Side-chain swaps in an antibody Fv against a YheU family protein

The Fv covers a mixed surface on a YheU family protein from a Gammaproteobacteria bacterium: hydrophobic strand residues, an adjoining helix, a charged loop and parts of both termini. Nothing here is measured: structures and binding effects alike are computational predictions.

Target: MAEFVIVPYSKLSDCARKELIEEFITRDSCVWDGTLDEKREQILHALRTEQAVITFNTKSETADIRLTEQIKNFHNFNLSHD

Starting Fv: VH: QVQLVQSGAEVKKPGSSVKVSCKASGGTLRYKIISWVRQAPGQGLEWMGWIIHIFGIPNYAQKFQGRVIITADESSNTAYMELNSLKSEDTAVYYCAKYELEKYDPDDYNDAIGLAIWGQGTMVTVSS VL: DIVLTQTPLSLPVSLGDQASISCRSSQSVDDSDGSNSLHWYLQKPGQSPKLLIYKISNRYSGVPDRFSGSGSGTDFTLKISRVEAEDLGVYFCSQDGYLGRLTFGAGTKLELK

Folding the sequences together gives this model.
């Protein structure tokens, strides 16, 4: 079972959002298909509608973008700061 | 190898605040966790919290919730710890520290191996 | 949070002695992937802590083989087969279970008789 933190998309700076998305869409593990522009738009839509979430694995220090339905049964916790 | 260099010693009055910096060289802190640990004179180590540098989102120990603010500045590769409403019992050396990753599998994520990299410590003295 | 209890708090030795330090956790420190989140640090006077043993039994880079770690469940031990002067200082166990939230034992001071 994966151990990770759900990172609130709404709490991220524009710079952090861009850096993560631009790096992620170039990964072999990126599950979205298409050109980089198409991947970017699909991911932005999925994050805004909460169909996807940003996860951070504290043991490997890696960030991922995952489908929300894929993580419902994973052991995790939220970092929530107002 | 990443090195962590902290700001210099401070002498503070009760009720004031202190902000300690922790700057990294030799590598980026972008996806790294920076932890803050303090040690009162003659006492043990006490974890205060950490931050995931790129996200600027901290996780605080319960004891310090409401008094500590941990922040990150990605452009300067620097993390900060601010402790407010200082009391004499806050007199301590404050450390920043980070994990080192062990290669776990050539086709998979590395795994953290504990806090391998420590700053030199910052003495904060709170006295009237 | 997981409480770590170290014994003894002070361990007087002569150089060349074998030393043994215990760390007991309030609950299991096994994580979800079967690895263990228990580590040992040495702090020499006037210095920052240094990682010594990670994940119960793995020596960090540069750590002499006279240091060994063992244990499982809630009961963990650090051993030094032959104490040298450079080994004197305070030993801390730590855990960083889920989400890297850390707790430390109170420390064991290894000192000359």
């Amino acid at each position: 079972m994966a151990e990770f933190v759900i990172v609130p998309y709404s709490k991220l700076s524009d710079c952090a959002r861009k850096e993560l998305i631009e790096e992620f869409i170039t990964r072999d593990s990126c599950v979205w298909d298409g050109t980089l522009d198409e991947k970017r738009e699909q991911i932005l839509h999925a994050l805004r509608t909460e169909q996807a979430v940003i996860t951070f694995n504290t043991k490997s220090e890696t960030a991922d973008i995952r489908l929300t339905e894929q993580i419902k049964n994973f052991h995790n916790f939220n970092l929530s700061h107002d | 190898q990443v090195q962590l260099v902290q700001s210099g010693a401070e002498v503070k009055k009760p009720g004031s605040s202190v902000k300690v910096s922790c700057k990294a060289s030799g590598g980026t802190l972008r996806y790294k966790i920076i932890s803050w640990v303090r040690q009162a004179p003659g006492q043990g180590l006490e974890w205060m919290g950490w931050i995931i540098h790129i996200f600027g989102i901290p996780n605080y120990a319960q004891k310090f919730q409401g008094r500590v603010i941990i922040t990150a500045d990605e452009s300067s590769n620097t993390a900060y710890m601010e402790l407010n409403s200082l009391k004499s019992e806050d007199t301590a050396v404050y450390y920043c520290a980070k994990y080192e990753l062990e290669k776990y599998d050539p086709d998979d994520y590395n795994d953290a191996i504990g806090l391998a990299i420590w700053g030199q410590g910052t003495m904060v003295t709170v006295s009237s | 949070d997981i409480v770590l209890t170290q014994t003894p708090l002070s361990l007087p030795v002569s150089l060349g002695d074998q030393a043994s330090i215990s760390c007991r956790s309030s609950q299991s420190v096994d994580d979800s992937d079967g690895s263990n989140s228990l580590h040992w640090y040495l702090q020499k006077p006037g210095q920052s802590p240094k990682l010594l043993i990670y994940k119960i039994s793995n020596r960090y880079s540069g750590v002499p083989d006279r240091f060994s770690g063992s244990g499982s469940g809630t009961d963990f031990t650090l051993k030094i087969s032959r104490v040298e002067a450079e080994d004197l200082g305070v030993y801390f166990c730590s855990q960083d279970g889920y989400l890297g939230r850390l707790t430390f034992g109170a420390g064991t001071k290894l000192e000359l008789k």

Numbering is sequential along each chain. Binder residues are marked heavy or light, and all others are the target's. Each variant is compared with the parent, the best design so far.

The first variant swaps heavy F to Y at position 55, Y to W at 109 and N to L at 110, plus light L to Y at 99. Heavy F55 sits against V7, L12, F56 and A63, heavy Y109 and N110 by S60, and light L99 on F77. With these swaps, predicted engagement is impaired. Light Y99 adds A2, but heavy Y55 loses V7 and the other two have no lasting contact. A hydroxyl may suit that greasy patch poorly.

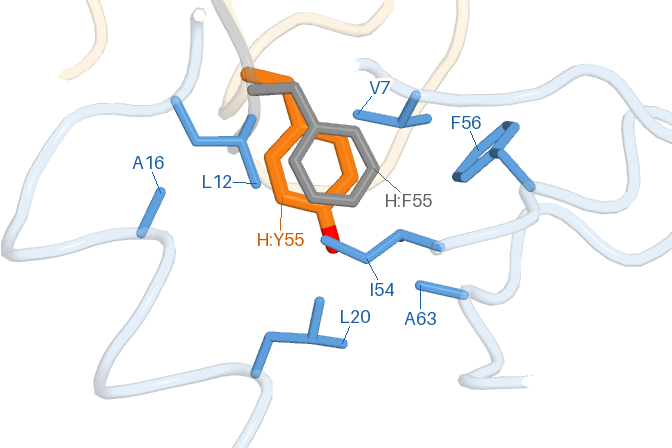
Heavy F to Y at 55 near V7, L12, F56 and A63, with the old side chain gray, the new orange and target residues blue. Throughout, dashed lines are the polar contacts of just the one model drawn; only those that persist from model to model count as bonds in the text.

Next is heavy Y to K at position 99, where the CDR-H3 tyrosine rests on E61. This likely favors complex formation, and it becomes the parent. The lysine only grazes T58, K59 and E61, so contacts explain little, though positive charge near E61 may help.

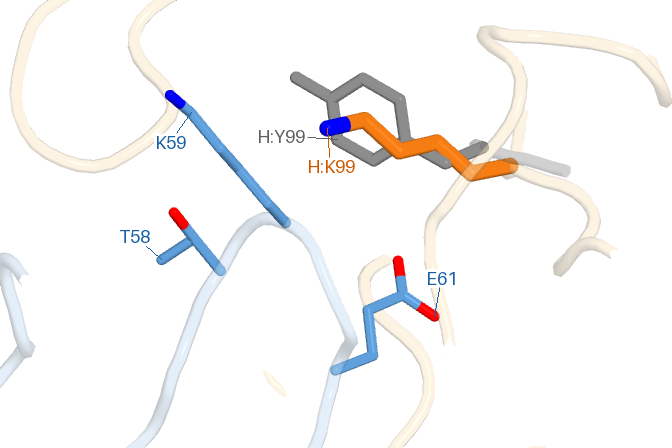
Heavy Y to K at 99 beside T58, K59 and E61.

Now take heavy I to V at position 113 with light S to Y at 32 and L to Y at 99. Only light L99 has steady contacts, on V5 and F77. The target is predicted to be held more tightly, and all three carry forward. Both tyrosines lie against E3 and H75 and hydrogen bond to E3 through their backbones, while light Y99 also bonds to the N76 backbone. Heavy V113 makes no contact, so the rings are the likelier contributors, though neither is isolated.

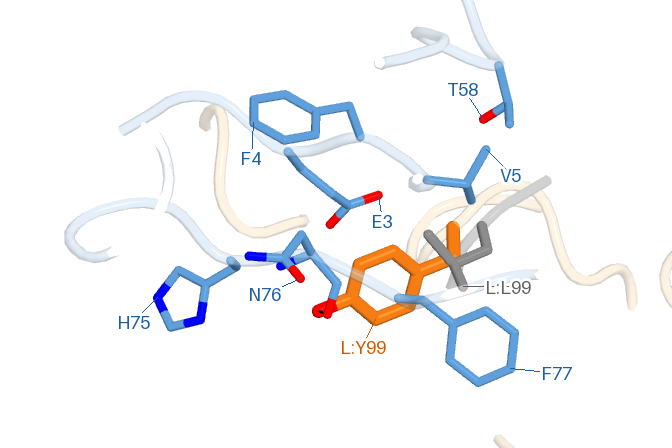
Light L to Y at 99 among E3, V5, H75, N76 and F77.

Another variant swaps heavy K to N at position 32, I to Y at 52, I to L at 57 and N to L at 59. The originals respectively brush E61, touch F56, cover P8, K11, L12 and L79, and touch L79. Relative to the parent, modelled association is much weaker. Heavy N32 and Y52 both hydrogen bond to E61, but heavy Y31 loses L20, F56 and A63. The larger ring at heavy 52 may push its neighbours out of place.

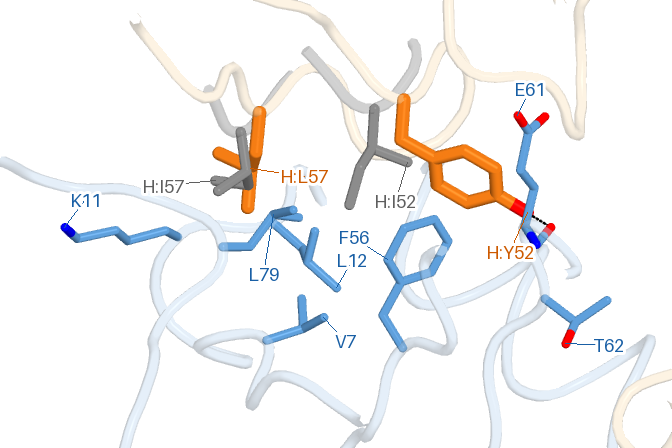
Heavy I to L at 57 and I to Y at 52, with L12, F56, E61 and L79.

Consider heavy Y to W at position 31 with light D to L at 31 and Y to R at 99. Heavy Y31 contacts L20, F56 and A63, light D31 pairs with K59, and light Y99 spans E3 to F77. Predicted affinity falls far below the parent's. The tryptophan trades F56 for L12 and A16, the salt bridge goes, and the arginine hardly reaches E3 or F77. Losing the light tyrosine's broad coverage probably costs a good deal.

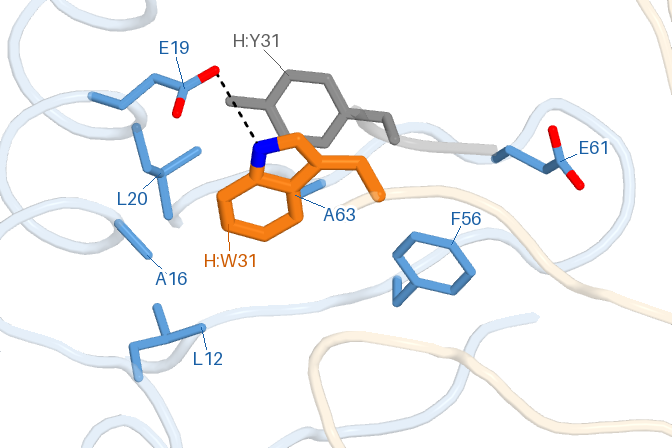
Heavy Y to W at 31 near L12, A16, L20 and F56.

Light G to S at position 100 changes a CDR-L3 glycine whose backbone bonds to T58. Engagement will likely be impaired. Serine adds hydrogen bonds to T58, yet heavy K99 loses the bond it makes to that residue's backbone in the parent, and heavy L101 leaves E61. The new bonds may simply displace existing ones.

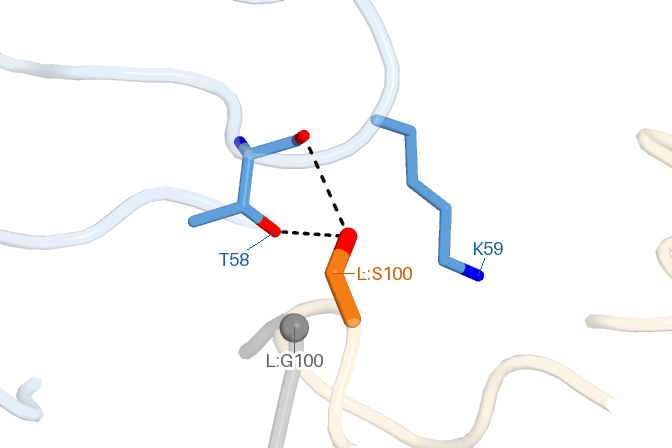
Light G to S at 100 beside T58 and K59.

Heavy K to G at position 99 removes the side chain that bonds to the T58 backbone. This is predicted to disfavor complex formation strongly. Glycine makes no lasting contact, and a new heavy K32 salt bridge with E61 does not compensate. The lysine's reach and charge both plausibly matter.

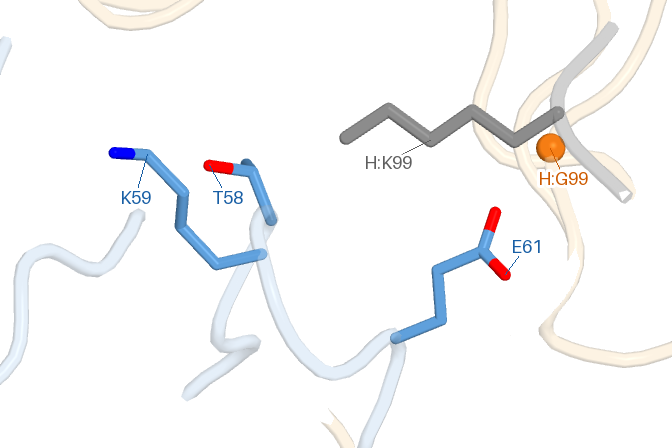
Heavy K to G at 99 with T58, K59 and E61.

Then come heavy N to F at position 59, Y to F at 104 and P to T at 106, replacing residues on L79, T62 and R27 respectively. Should these be adopted, the target is expected to be held far more weakly. Heavy F59 adds F77, but both CDR-H3 replacements lose their contacts and heavy D107 loses its bond to S29. The loop tip may depend on the proline's rigidity or the tyrosine's hydroxyl.

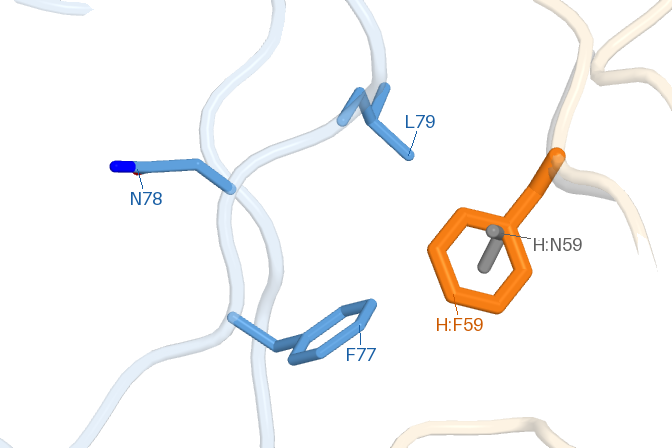
Heavy N to F at 59 near F77, N78 and L79.

The next variant combines heavy L to F at position 101 and D to L at 105 with light Y to R at 32 and G to N at 100. The originals meet E61, T62 (faintly), E3 and H75, and T58, in that order. Computed association is weaker than the parent's. The Fv shifts, heavy F101 adds S60, light N100 lacks the backbone bond to T58, and heavy L105 and light R32 hold nothing. Arginine's charge apparently cannot replace a ring lying against E3.

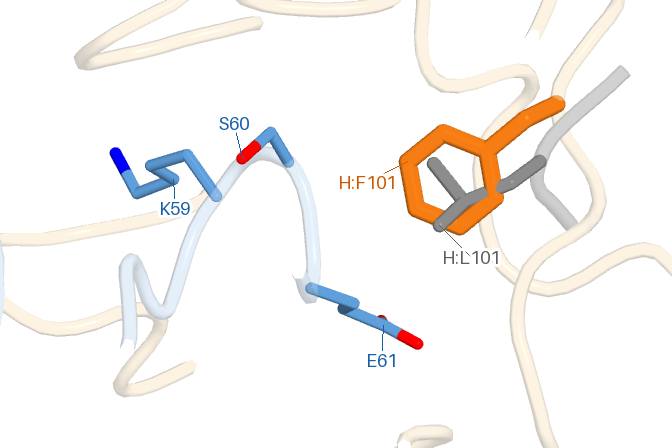
Heavy L to F at 101 beside K59, S60 and E61.

Now try heavy K to W at position 99, Y to F at 109 and A to W at 112, plus light Y to T at 32. Heavy K99 and A112 bond to the backbones of T58 and K59, heavy Y109 is free, and light Y32 covers E3 and H75. Modelled affinity is greatly diminished. The Fv moves, the tryptophans lean on E61 and K59 without those bonds, and the other two make no steady contact. Bulk seems a poor substitute for hydrogen bonds along this loop.

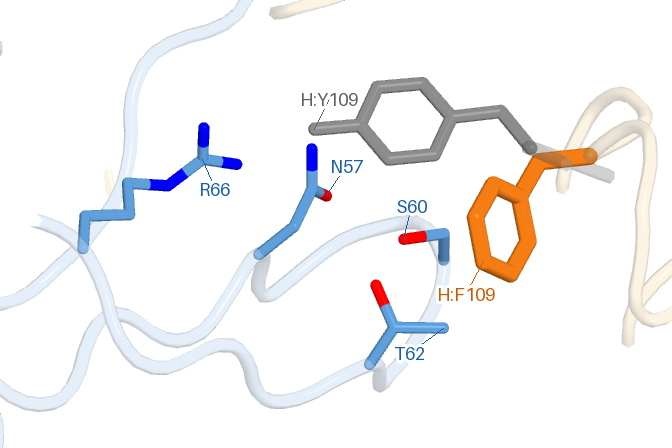
Heavy Y to F at 109 with N57, S60, T62 and R66.

Heavy I to V at position 33 trims a CDR-H1 residue touching F56, T58 and E61. If the binder takes this on, engagement will likely be impaired. Valine keeps the backbone bond to E61 but no longer reaches T58, and several other contacts loosen. Isoleucine's extra carbon probably fills useful space.

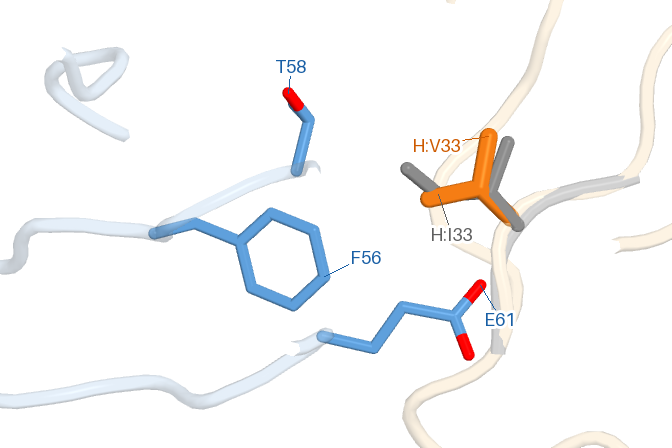
Heavy I to V at 33 against F56, T58 and E61.

Next, heavy I to L at position 57 joins light D to G at 31, S to D at 35 and G to S at 100. Heavy I57 covers P8, K11, L12 and L79, light D31 and S35 meet K59, and light G100 meets T58. The set likely favors complex formation and becomes the parent. Heavy L57 keeps only P8 and L79, while light S100 adds bonds to T58. Light G97 now bonds to K59, light Y32 to M1, and heavy K32 pairs with E61. Dropping light D31 also removes a like charge near E3. Since the serine alone scores as a loss, any benefit from it seems to depend on its companions.

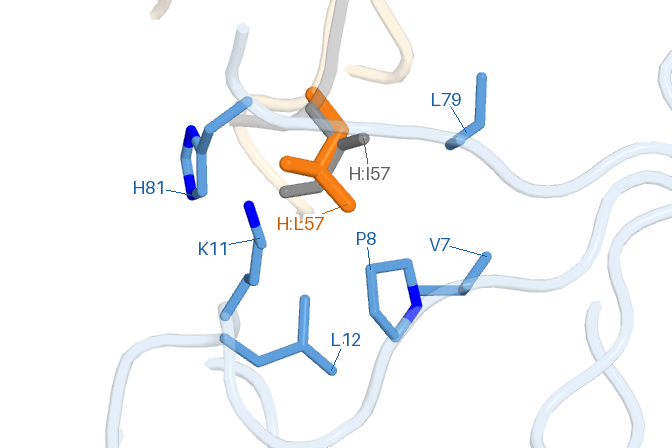
Heavy I to L at 57 among P8, K11, L12 and L79.

Take heavy R to L at position 30 and I to T at 54, with light Y to R at 98. Heavy R30 forms a salt bridge with E19, heavy I54 rests against that residue, and light Y98 skims E3 and K59. The predicted hold on the target is far weaker. Leucine touches E19 without pairing its charge, threonine just brushes A16, and arginine hardly meets E3. A looser grip on the helix is a plausible cause.

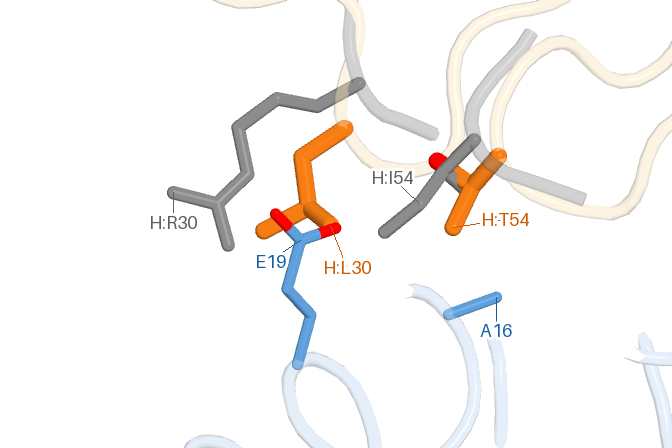
Heavy I to T at 54 and R to L at 30, beside A16 and E19.

Light Y to P at position 32 replaces a residue that covers E3 and H75 and bonds backbone to backbone with M1. Relative to the parent, this weakens the modelled association. Proline still touches E3 and H75, but light 32 and 33 both lose their bonds to M1. Its missing amide hydrogen and constrained backbone may explain that.

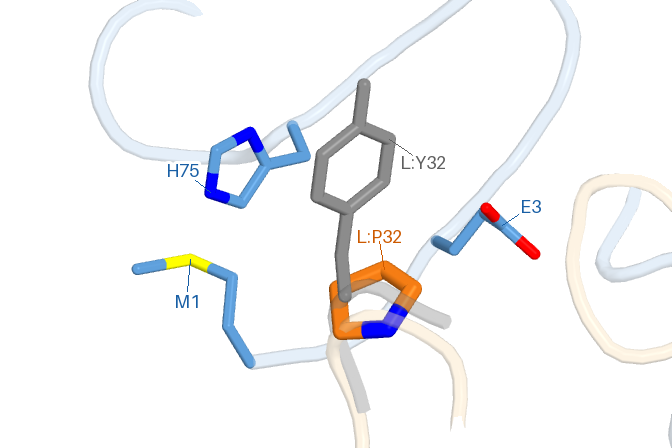
Light Y to P at 32 with M1, E3 and H75.

Another combination is heavy R to S at position 30 with light G to D at 31, Y to S at 32 and Y to G at 99. Heavy R30 pairs with E19, light G31 grazes K59, and the tyrosines cover the target's terminal segments. Predicted affinity drops below the parent's. The serines bond to E19 and M1, and light D31 pairs with K59, but light G99 retains only a backbone bond to E3. These polar contacts probably cannot repay the loss of two rings and the E19 salt bridge.

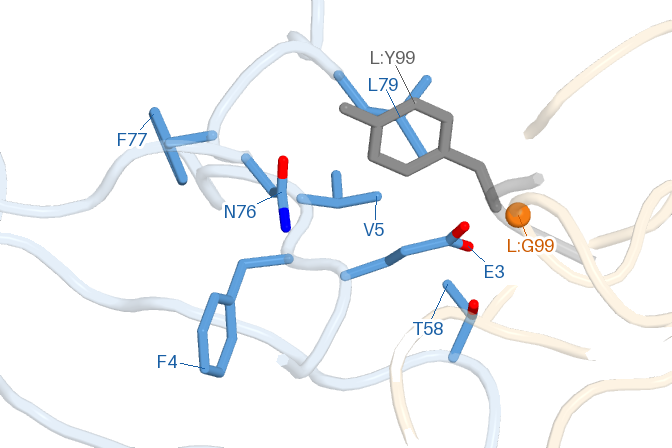
Light Y to G at 99 near E3, F4, V5, N76 and F77.

Light D to I at position 35 changes a residue that only skims K59. Engagement will likely be about preserved, and the parent stays. Isoleucine is equally peripheral, suggesting that charge matters little here.

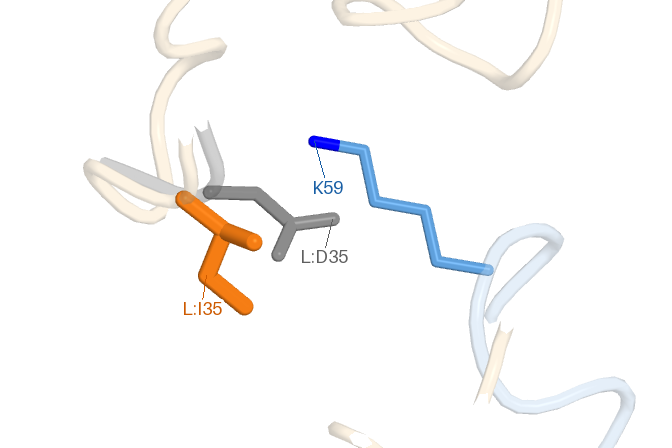
Light D to I at 35 beside K59.

Heavy I to F at position 52 alters a CDR-H2 residue resting on F56. This is predicted to disfavor complex formation strongly. No reliable bound arrangement emerges, so there are no contacts to read. Together with the earlier tyrosine, it suggests too little room for a ring.

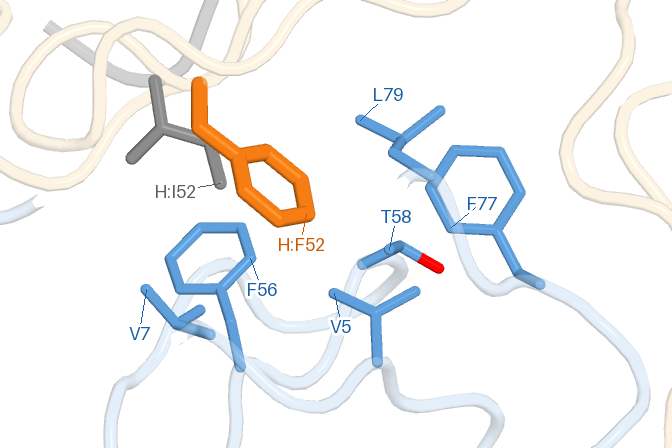
Heavy I to F at 52 with V5, V7, F56 and F77.

The best design therefore carries heavy L57, K99 and V113 with light G31, Y32, D35, Y99 and S100. Its interface is modelled with confidence, and its predicted binding is far better than the starting Fv's.

Final Fv: VH: QVQLVQSGAEVKKPGSSVKVSCKASGGTLRYKIISWVRQAPGQGLEWMGWIIHIFGLPNYAQKFQGRVIITADESSNTAYMELNSLKSEDTAVYYCAKKELEKYDPDDYNDAVGLAIWGQGTMVTVSS VL: DIVLTQTPLSLPVSLGDQASISCRSSQSVDGYDGDNSLHWYLQKPGQSPKLLIYKISNRYSGVPDRFSGSGSGTDFTLKISRVEAEDLGVYFCSQDGYYSRLTFGAGTKLELK

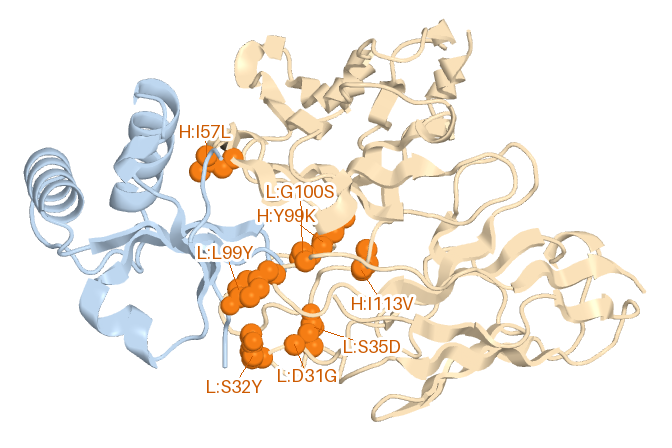
The final complex, with the target pale blue, the binder pale orange and side chains that differ from the start as orange spheres.

For this target, the predictions favor snug hydrophobic coverage of the patch around F56 and L20, using heavy Y31, isoleucines at heavy 33 and 52, and heavy F55. Along the T58 to E61 loop they favor hydrogen bonds and complementary charge: lysine at heavy 99, heavy K32 toward E61, light D33 toward K59, and light S100 only alongside its accompanying swaps. Heavy R30 supplies the counter-charge for E19. Tyrosines at light 32 and 99 suit the surface formed by E3, V5 and H75 to F77, though that evidence comes largely from combined swaps. The models argue against rings at heavy 52, shortening heavy 33, glycine or aromatics at heavy 99, and proline at light 32, while light 35 appears tolerant.